# Substitutions in a nanobody against an FeS cluster biogenesis domain-containing protein

The target was an FeS cluster biogenesis domain-containing protein.

Target sequence: MKYLIDAIMDIAKENPDGFTIELSTLLKVEKGFSIAYKETQNCFGVDGLEIVIEHAKRHGNVVGGWLNEDNNLFYFDSVKILEDEREAIRLGIENEQIAIFDLTNLRLIKL

Starting nanobody, numbered sequentially along the chain: QVQLVESGGGMVQPGGSLRLSCAASGFTFSEYGMSWVRRAPGKGPEWVSTINGIYGIIDYADSVKGRFTISRDNAKNTLYLQMNSLKPEDTALYYCAKEFHHSPVFFYYWGQGTQVTVSS

Structure prediction before any mutation:
């Protein structure tokens, strides 16, 4: 756990504008739709990342993160990657999200 | 629909204490992160503290660590800021803010603010 947290924190330092990585490889996820899980909302910092990693291992095995420039805290998400846009929209609504992210085209889809 | 109403501000001498409250409505309070932000005269907004909704994770700006304590009462839909050892530089309009959490998008809602004035 500690080394995984450290590795992801290093990725976060290099990617303040945002990142999406697969936990098993720590490689960028560059295709599909990213949908955040409701249960890990507003998780930030090392303590938040630990929670997000544990959730992701039991769900989508993918972690997203970004720097909130308003408070300078780094936020993390447990996310699900789906290839089908219709199913991604449905999952976003189910998780009470106001948007999902299209990694393939680098755009937000407002729900 | 979302409403945030701050209260508890006032005038105090340096070294004094105040407790701010923020009454929240229009959303499931316990599920969202909440923040305090302040605006000093002639300055832009300065983040003070944040508390996570579900897990209660907390952080503070360096300028207030050890003096201010954020807390929430989910049963009363109320956010608090206990301010101790107040200094003249703490003089500001204090806002309660609700976070949205959407990767990679992030939005806030704000209250009207409550004035804190620290002077001799």
């Amino acid at each position: 756990m500690k080394y995984l947290i450290d590795a992801i924190m290093d990725i976060a330092k290099e990617n303040p504008d945002g990142f999406t990585i697969e936990l098993s490889t720590l490689l960028k996820v560059e295709k599909g739709f990213s949908i955040a899980y409701k249960e890990t909302q507003n998780c930030f910092g090392v303590d938040g990342l630990e929670i997000v990693i544990e959730h992701a291992k039991r769900h989508g095995n993918v972690v997203g993160g970004w720097l909130n420039e308003d408070n300078n805290l780094f936020y993390f998400d447990s996310v699900k990657i789906l290839e089908d846009e219709r199913e991604a929209i449905r999952l976003g609504i189910e998780n009470e999200q106001i948007a999902i992210f299209d990694l393939t085209n680098l755009r937000l889809i407002k729900l | 629909q979302v409403q945030l109403v701050e209260s508890g501000g006032g005038m105090v001498q340096p070294g004094g204490s105040l407790r701010l409250s923020c009454a929240a409505s229009g959303f499931t309070f316990s599920e969202y992160g909440m923040s305090w932000v302040r605006r000093a005269p002639g300055k832009g907004p300065e983040w003070v503290s944040t508390i996570n909704g579900i897990y209660g994770i907390i952080d503070y700006a360096d300028s207030v660590k050890g003096r201010f304590t954020i807390s929430r009462d989910n049963a009363k839909n109320t956010l608090y800021l206990q301010m101790n050892s107040l200094k003249p530089e703490d003089t500001a309009l204090y806002y309660c803010a609700k976070e949205f959490h959407h990767s990679p998008v992030f939005f806030y809602y704000w209250g009207q603010g409550t004035q804190v004035t620290v002077s001799s």

All structures and binding effects were computed rather than measured, and may be mistaken.

## I to M at position 58

Binder I58, in CDR2, only grazed target F44. With methionine there, predicted affinity matched that of the starting sequence, which remained the working design. M58 was equally peripheral, suggesting that this position contributed little.

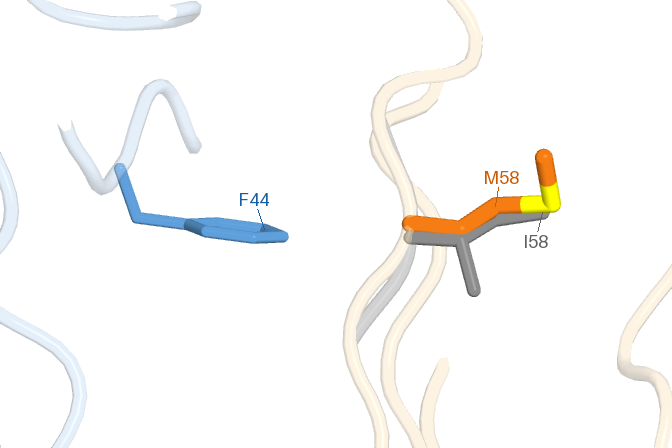
I to M at position 58 beside target F44, with the old side chain gray, the new one orange and target residues blue. These views use one predicted model apiece and draw its polar contacts as dashes; the text counts only contacts that most of the models share.

## I to Q at position 54

I54, in CDR2, rested against target E39. Put simply, glutamine was predicted to leave the binder sticking just as before, and it was not kept. Q54 retained that contact and hydrogen-bonded to the backbone of target K38, but losses in CDR3 may have offset the gain.

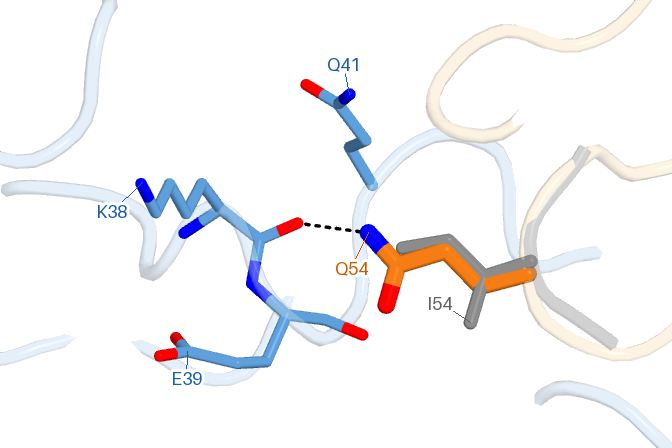
I to Q at position 54, with target K38, E39 and Q41.

## H to S at position 101

H101, in CDR3, lay against target Q41, N42, W66 and D77, hydrogen-bonding to D77 and the N42 backbone. The serine variant was the stronger predicted binder and became the working design. S101 touched target Q41 and bonded to the E96 backbone, while binder E99 and F100 gained contacts with N42. The smaller side chain probably let the loop settle differently.

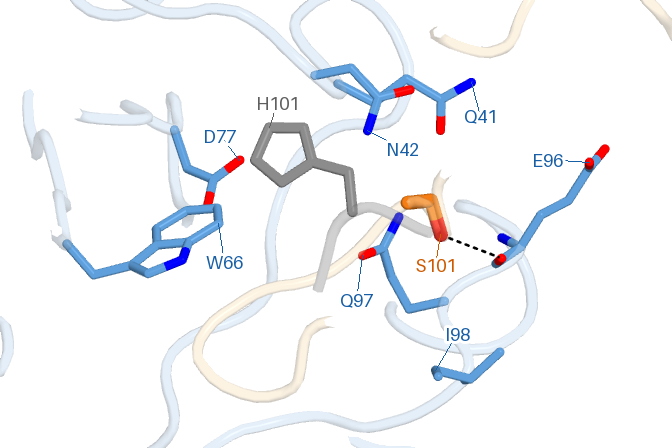
H to S at position 101, with target Q41, N42, W66, D77 and E96.

## S to N at positions 101 and 103

In CDR3, S101 bonded to the backbone of target E96, while S103 touched target W66 and bonded to D77. What the two asparagines produced was far weaker predicted binding, and they were discarded. No reliable pose emerged, so crowding by the longer side chains was only a possible explanation.

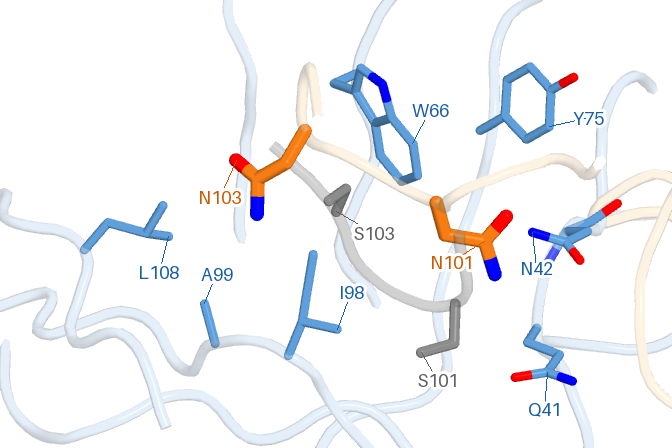
S to N at positions 101 and 103, overlaid on the earlier pose near target Q41, W66 and I98.

## Y to G at position 32 and S to D at position 101

Y32, in CDR1, and S101 both contacted target Q41. The double mutant was expected to bind far less avidly than the working design and was dropped. It could not be placed with confidence. Either losing the aromatic ring or bringing negative charge near target E96 could have been responsible.

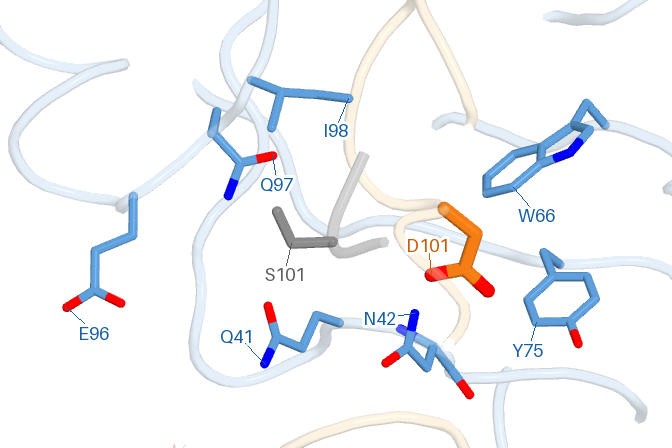
S to D at position 101, overlaid on the earlier pose near target Q41, E96 and Q97.

## N to T at position 52

N52, in CDR2, hydrogen-bonded to the backbone of target Q41 and N42. With threonine, predicted affinity fell sharply, so asparagine stayed. The variant had no dependable pose; the shorter, branched threonine plausibly could not reach the same backbone groups.

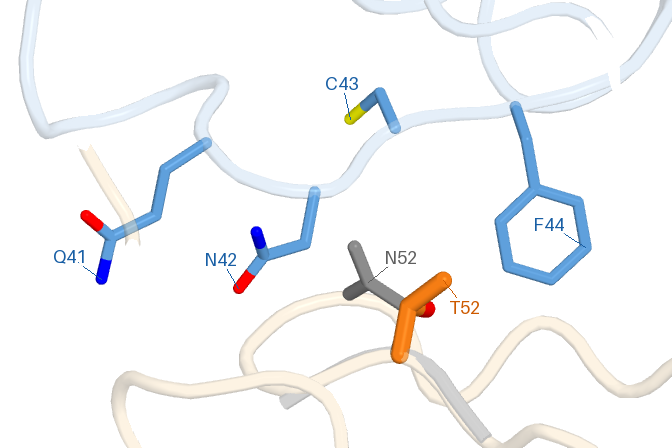
N to T at position 52, overlaid on the earlier pose near target Q41 and N42.

## F to I at position 29 and S to N at position 101

F29, in CDR1, had no consistent target contact, whereas S101 met target Q41 and E96. The pair made the modelled binder stick far less tightly and was set aside. Its placement was uncertain. Asparagine at 101 had now featured in two poor variants, although neither isolated it, and replacing F29 might have disturbed CDR1.

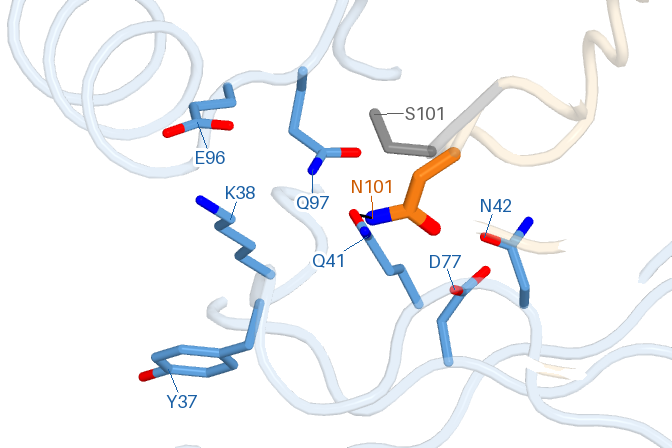
S to N at position 101, with target Q41, D77 and E96.

## F to G at position 100 and H to S at position 102

In CDR3, F100 leaned on target I98 and bonded through its backbone to N42, while H102 touched target A99 and bonded to its backbone. The resulting variant was the stronger binder in prediction, and both substitutions were carried forward. Both hydrogen bonds survived, and S102 now met target I98. Reduced bulk may have eased the fit, though neither change was tested alone.

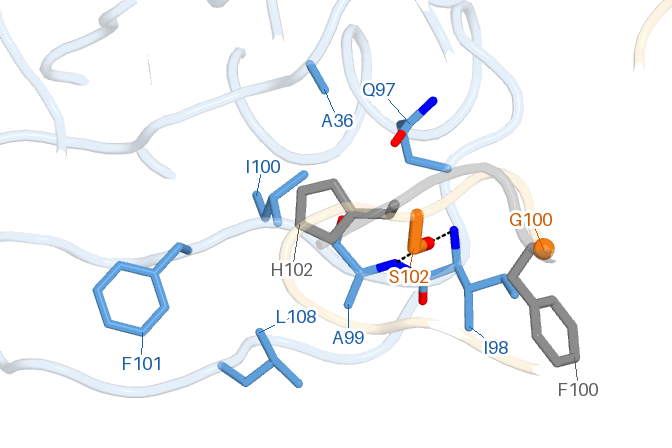
F to G at position 100 and H to S at position 102, with target Q97, I98 and A99.

## S to I at position 102

S102 contacted target I98 and bonded to the A99 backbone. Isoleucine produced weaker computed binding and was not adopted. I102 only brushed target I98 and lacked the hydrogen bond, suggesting that a small polar residue suited this stretch better than a branched hydrophobic one.

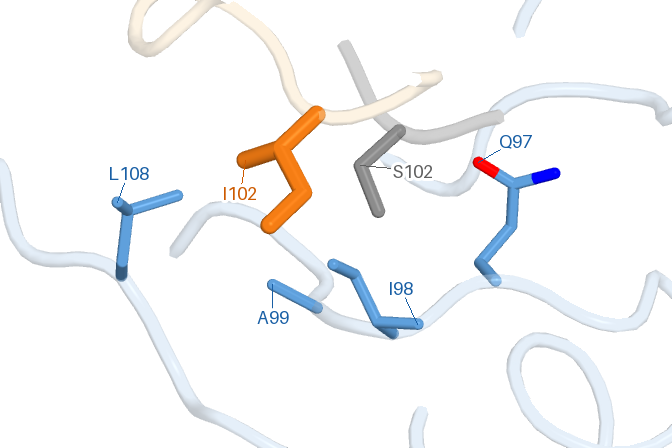
S to I at position 102, with target Q97, I98 and A99.

## Y to L at position 55

Y55, in CDR2, bonded to the backbone of target E39 and lay against C43 and I51. The leucine mutant was expected to bind much less avidly, so tyrosine was retained. L55 kept only the I51 contact, and binder N52 lost its bond to target Q41. Tyrosine apparently supplied both reach and a hydrogen-bonding group that leucine lacked.

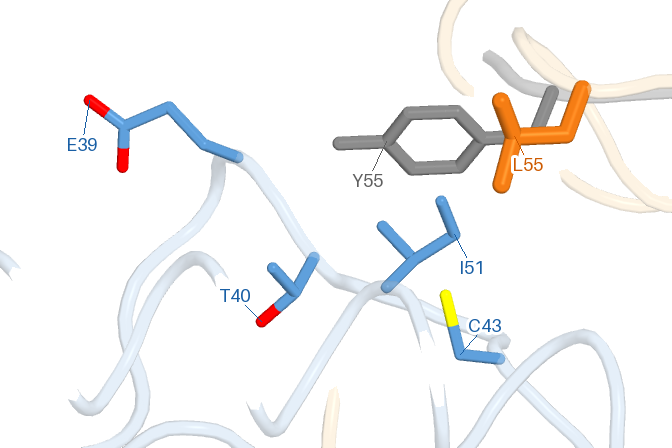
Y to L at position 55, with target E39, C43 and I51.

## P to D at position 104

P104, in CDR3, sat against target W66 and L108. With aspartate, computed affinity decreased steeply, and the working design stood. No trustworthy pose was obtained, but a charged group would probably be costly against these nonpolar side chains.

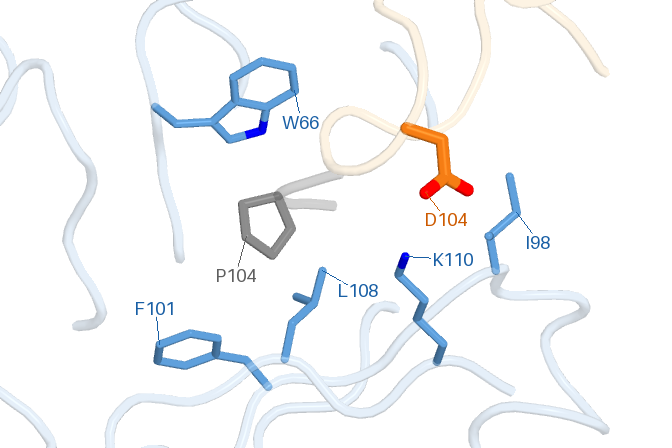
P to D at position 104, overlaid on the earlier pose near target W66 and L108.

## F to S at position 106

F106, in CDR3, contacted the aromatic target residues W66 and Y75. Put simply, serine was predicted to make the binder stick more tightly, and it entered the working design. S106 merely skimmed target D70, so the contacts did not explain the gain.

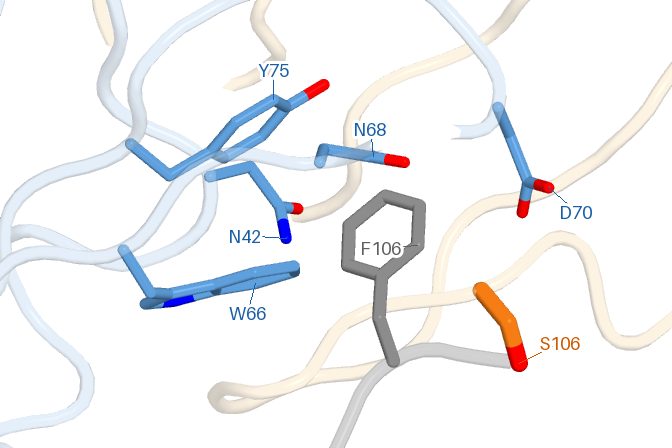
F to S at position 106, with target W66, D70 and Y75.

## P to G at position 104

P104 still rested on target W66 and L108. The glycine variant was predicted to be neither stronger nor weaker, and proline was kept. G104 made only glancing contact with target W66 and D77, and binder S103 lost its bond to W66. The proline ring thus seemed dispensable, pointing to aspartate itself as the earlier difficulty.

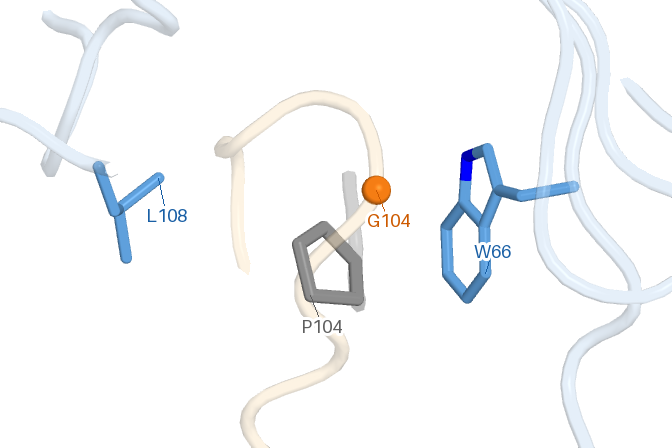
P to G at position 104, with target W66 and L108.

## S to H at position 101

By this stage S101 bonded to the backbone of target E96 and I98. What restoring histidine produced was weaker predicted binding, so serine remained. H101 bonded to target Q41 and touched E96 and Q97, but lost both backbone bonds, consistent with a site suited to a small hydroxyl-bearing residue.

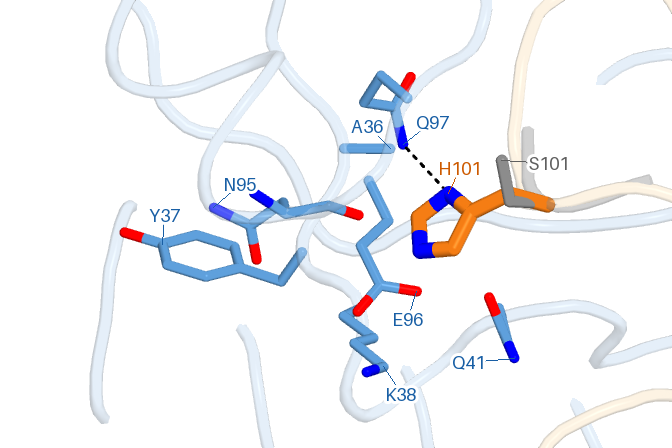
S to H at position 101, with target Q41, E96 and Q97.

## Y to T at position 32 and S to A at position 102

Y32 lay against target Q41, while S102 now lightly touched target Q97, I98 and A99. This mutant was expected to bind less avidly than the working design and was not kept. T32 only grazed target N42, while A102 packed against I98 and A99. Binder E31 lost a salt bridge to target K38, and P104 lost contact with target L108. A loosened CDR1 was plausible, but either substitution could have contributed.

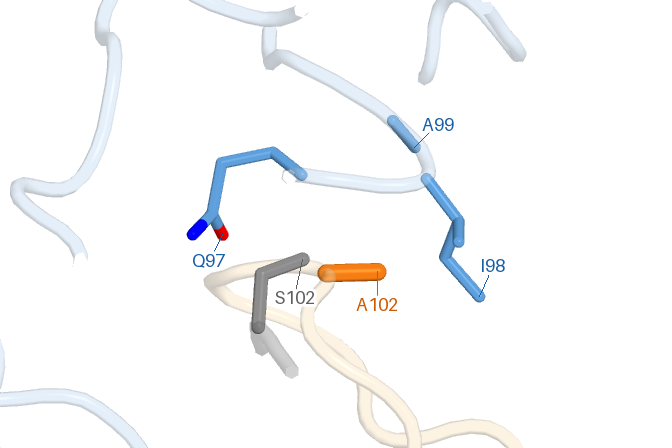
S to A at position 102, with target Q97, I98 and A99.

## I to R at position 54 and S to G at position 103

I54 touched target E39, and S103 hydrogen-bonded to target W66 and D77. With both substitutions, predicted affinity increased, and the variant became the working design. R54 stayed against E39, G103 bonded to D77 through its backbone, and the binder's S102 backbone gained a bond to target Q97. Binder E31 also no longer sat near the like-charged target E96. Better charge complementarity or a more pliable loop might have helped; their shares could not be separated.

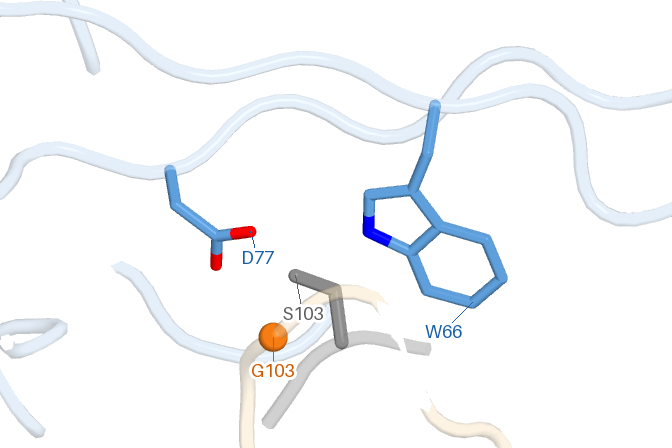
S to G at position 103, with target W66 and D77.

## Y to K at position 55 and I to V at position 57

In CDR2, Y55 engaged target E39, C43 and I51, and I57 lay against target F44 and D47. Together, the substitutions were predicted to make the binder stick far less tightly, and they were rejected. The pose was unresolved. Losing tyrosine was a likely cause, given the leucine result, although the shorter valine may also have mattered.

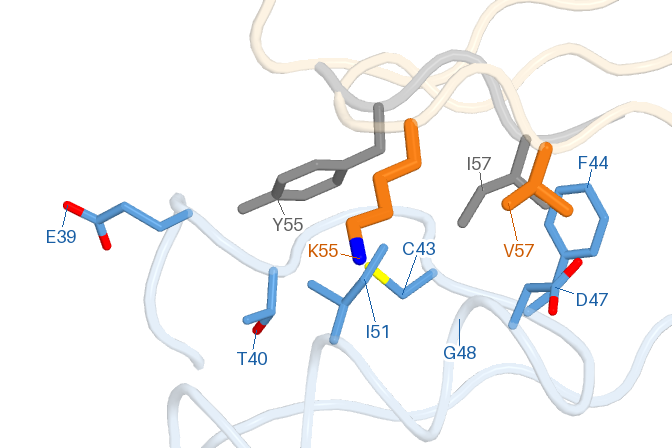
Y to K at position 55 and I to V at position 57, overlaid on the earlier pose near target E39, F44, D47 and I51.

## The final design and what the predictions favored

The best design was predicted to bind far better than the start. It carried I to R at position 54, F to G at 100, H to S at 101 and 102, S to G at 103, and F to S at 106.

Final sequence: QVQLVESGGGMVQPGGSLRLSCAASGFTFSEYGMSWVRRAPGKGPEWVSTINGRYGIIDYADSVKGRFTISRDNAKNTLYLQMNSLKPEDTALYYCAKEGSSGPVSFYYWGQGTQVTVSS

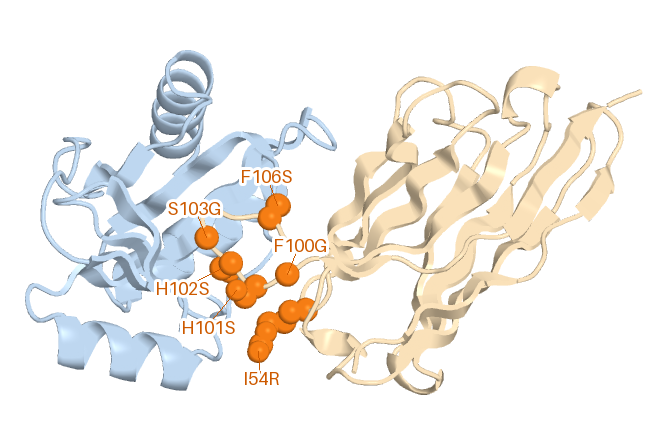
The whole final complex, with the target pale blue, the binder pale orange and side chains differing from the start as orange spheres.

The predictions favored a binder that held the target's E39 to F44 loop through CDR2, with asparagine at 52 for backbone hydrogen bonds and tyrosine at 55 for both bonding and packing. In the confidently modelled final complex, binder T50 and I57 covered target F44, Y32 met target Q41, and framework W47 lay against target N71 and L73. Binder E99 and Y108 bonded to target Y75 and N68, while V105 and F107 met the nonpolar target L108 and I98. None of these supporting positions was varied alone.

In CDR3, the predictions favored small residues: serine at 101 against the target backbone, serine at 106 and, as parts of paired substitutions, glycine at 100 and 103 and serine at 102. Positions 54 and 58 appeared tolerant, and 104 accepted proline or glycine. The predictions argued against replacing N52 or Y55, placing bulkier side chains at 101 or 102, and introducing aspartate at 104.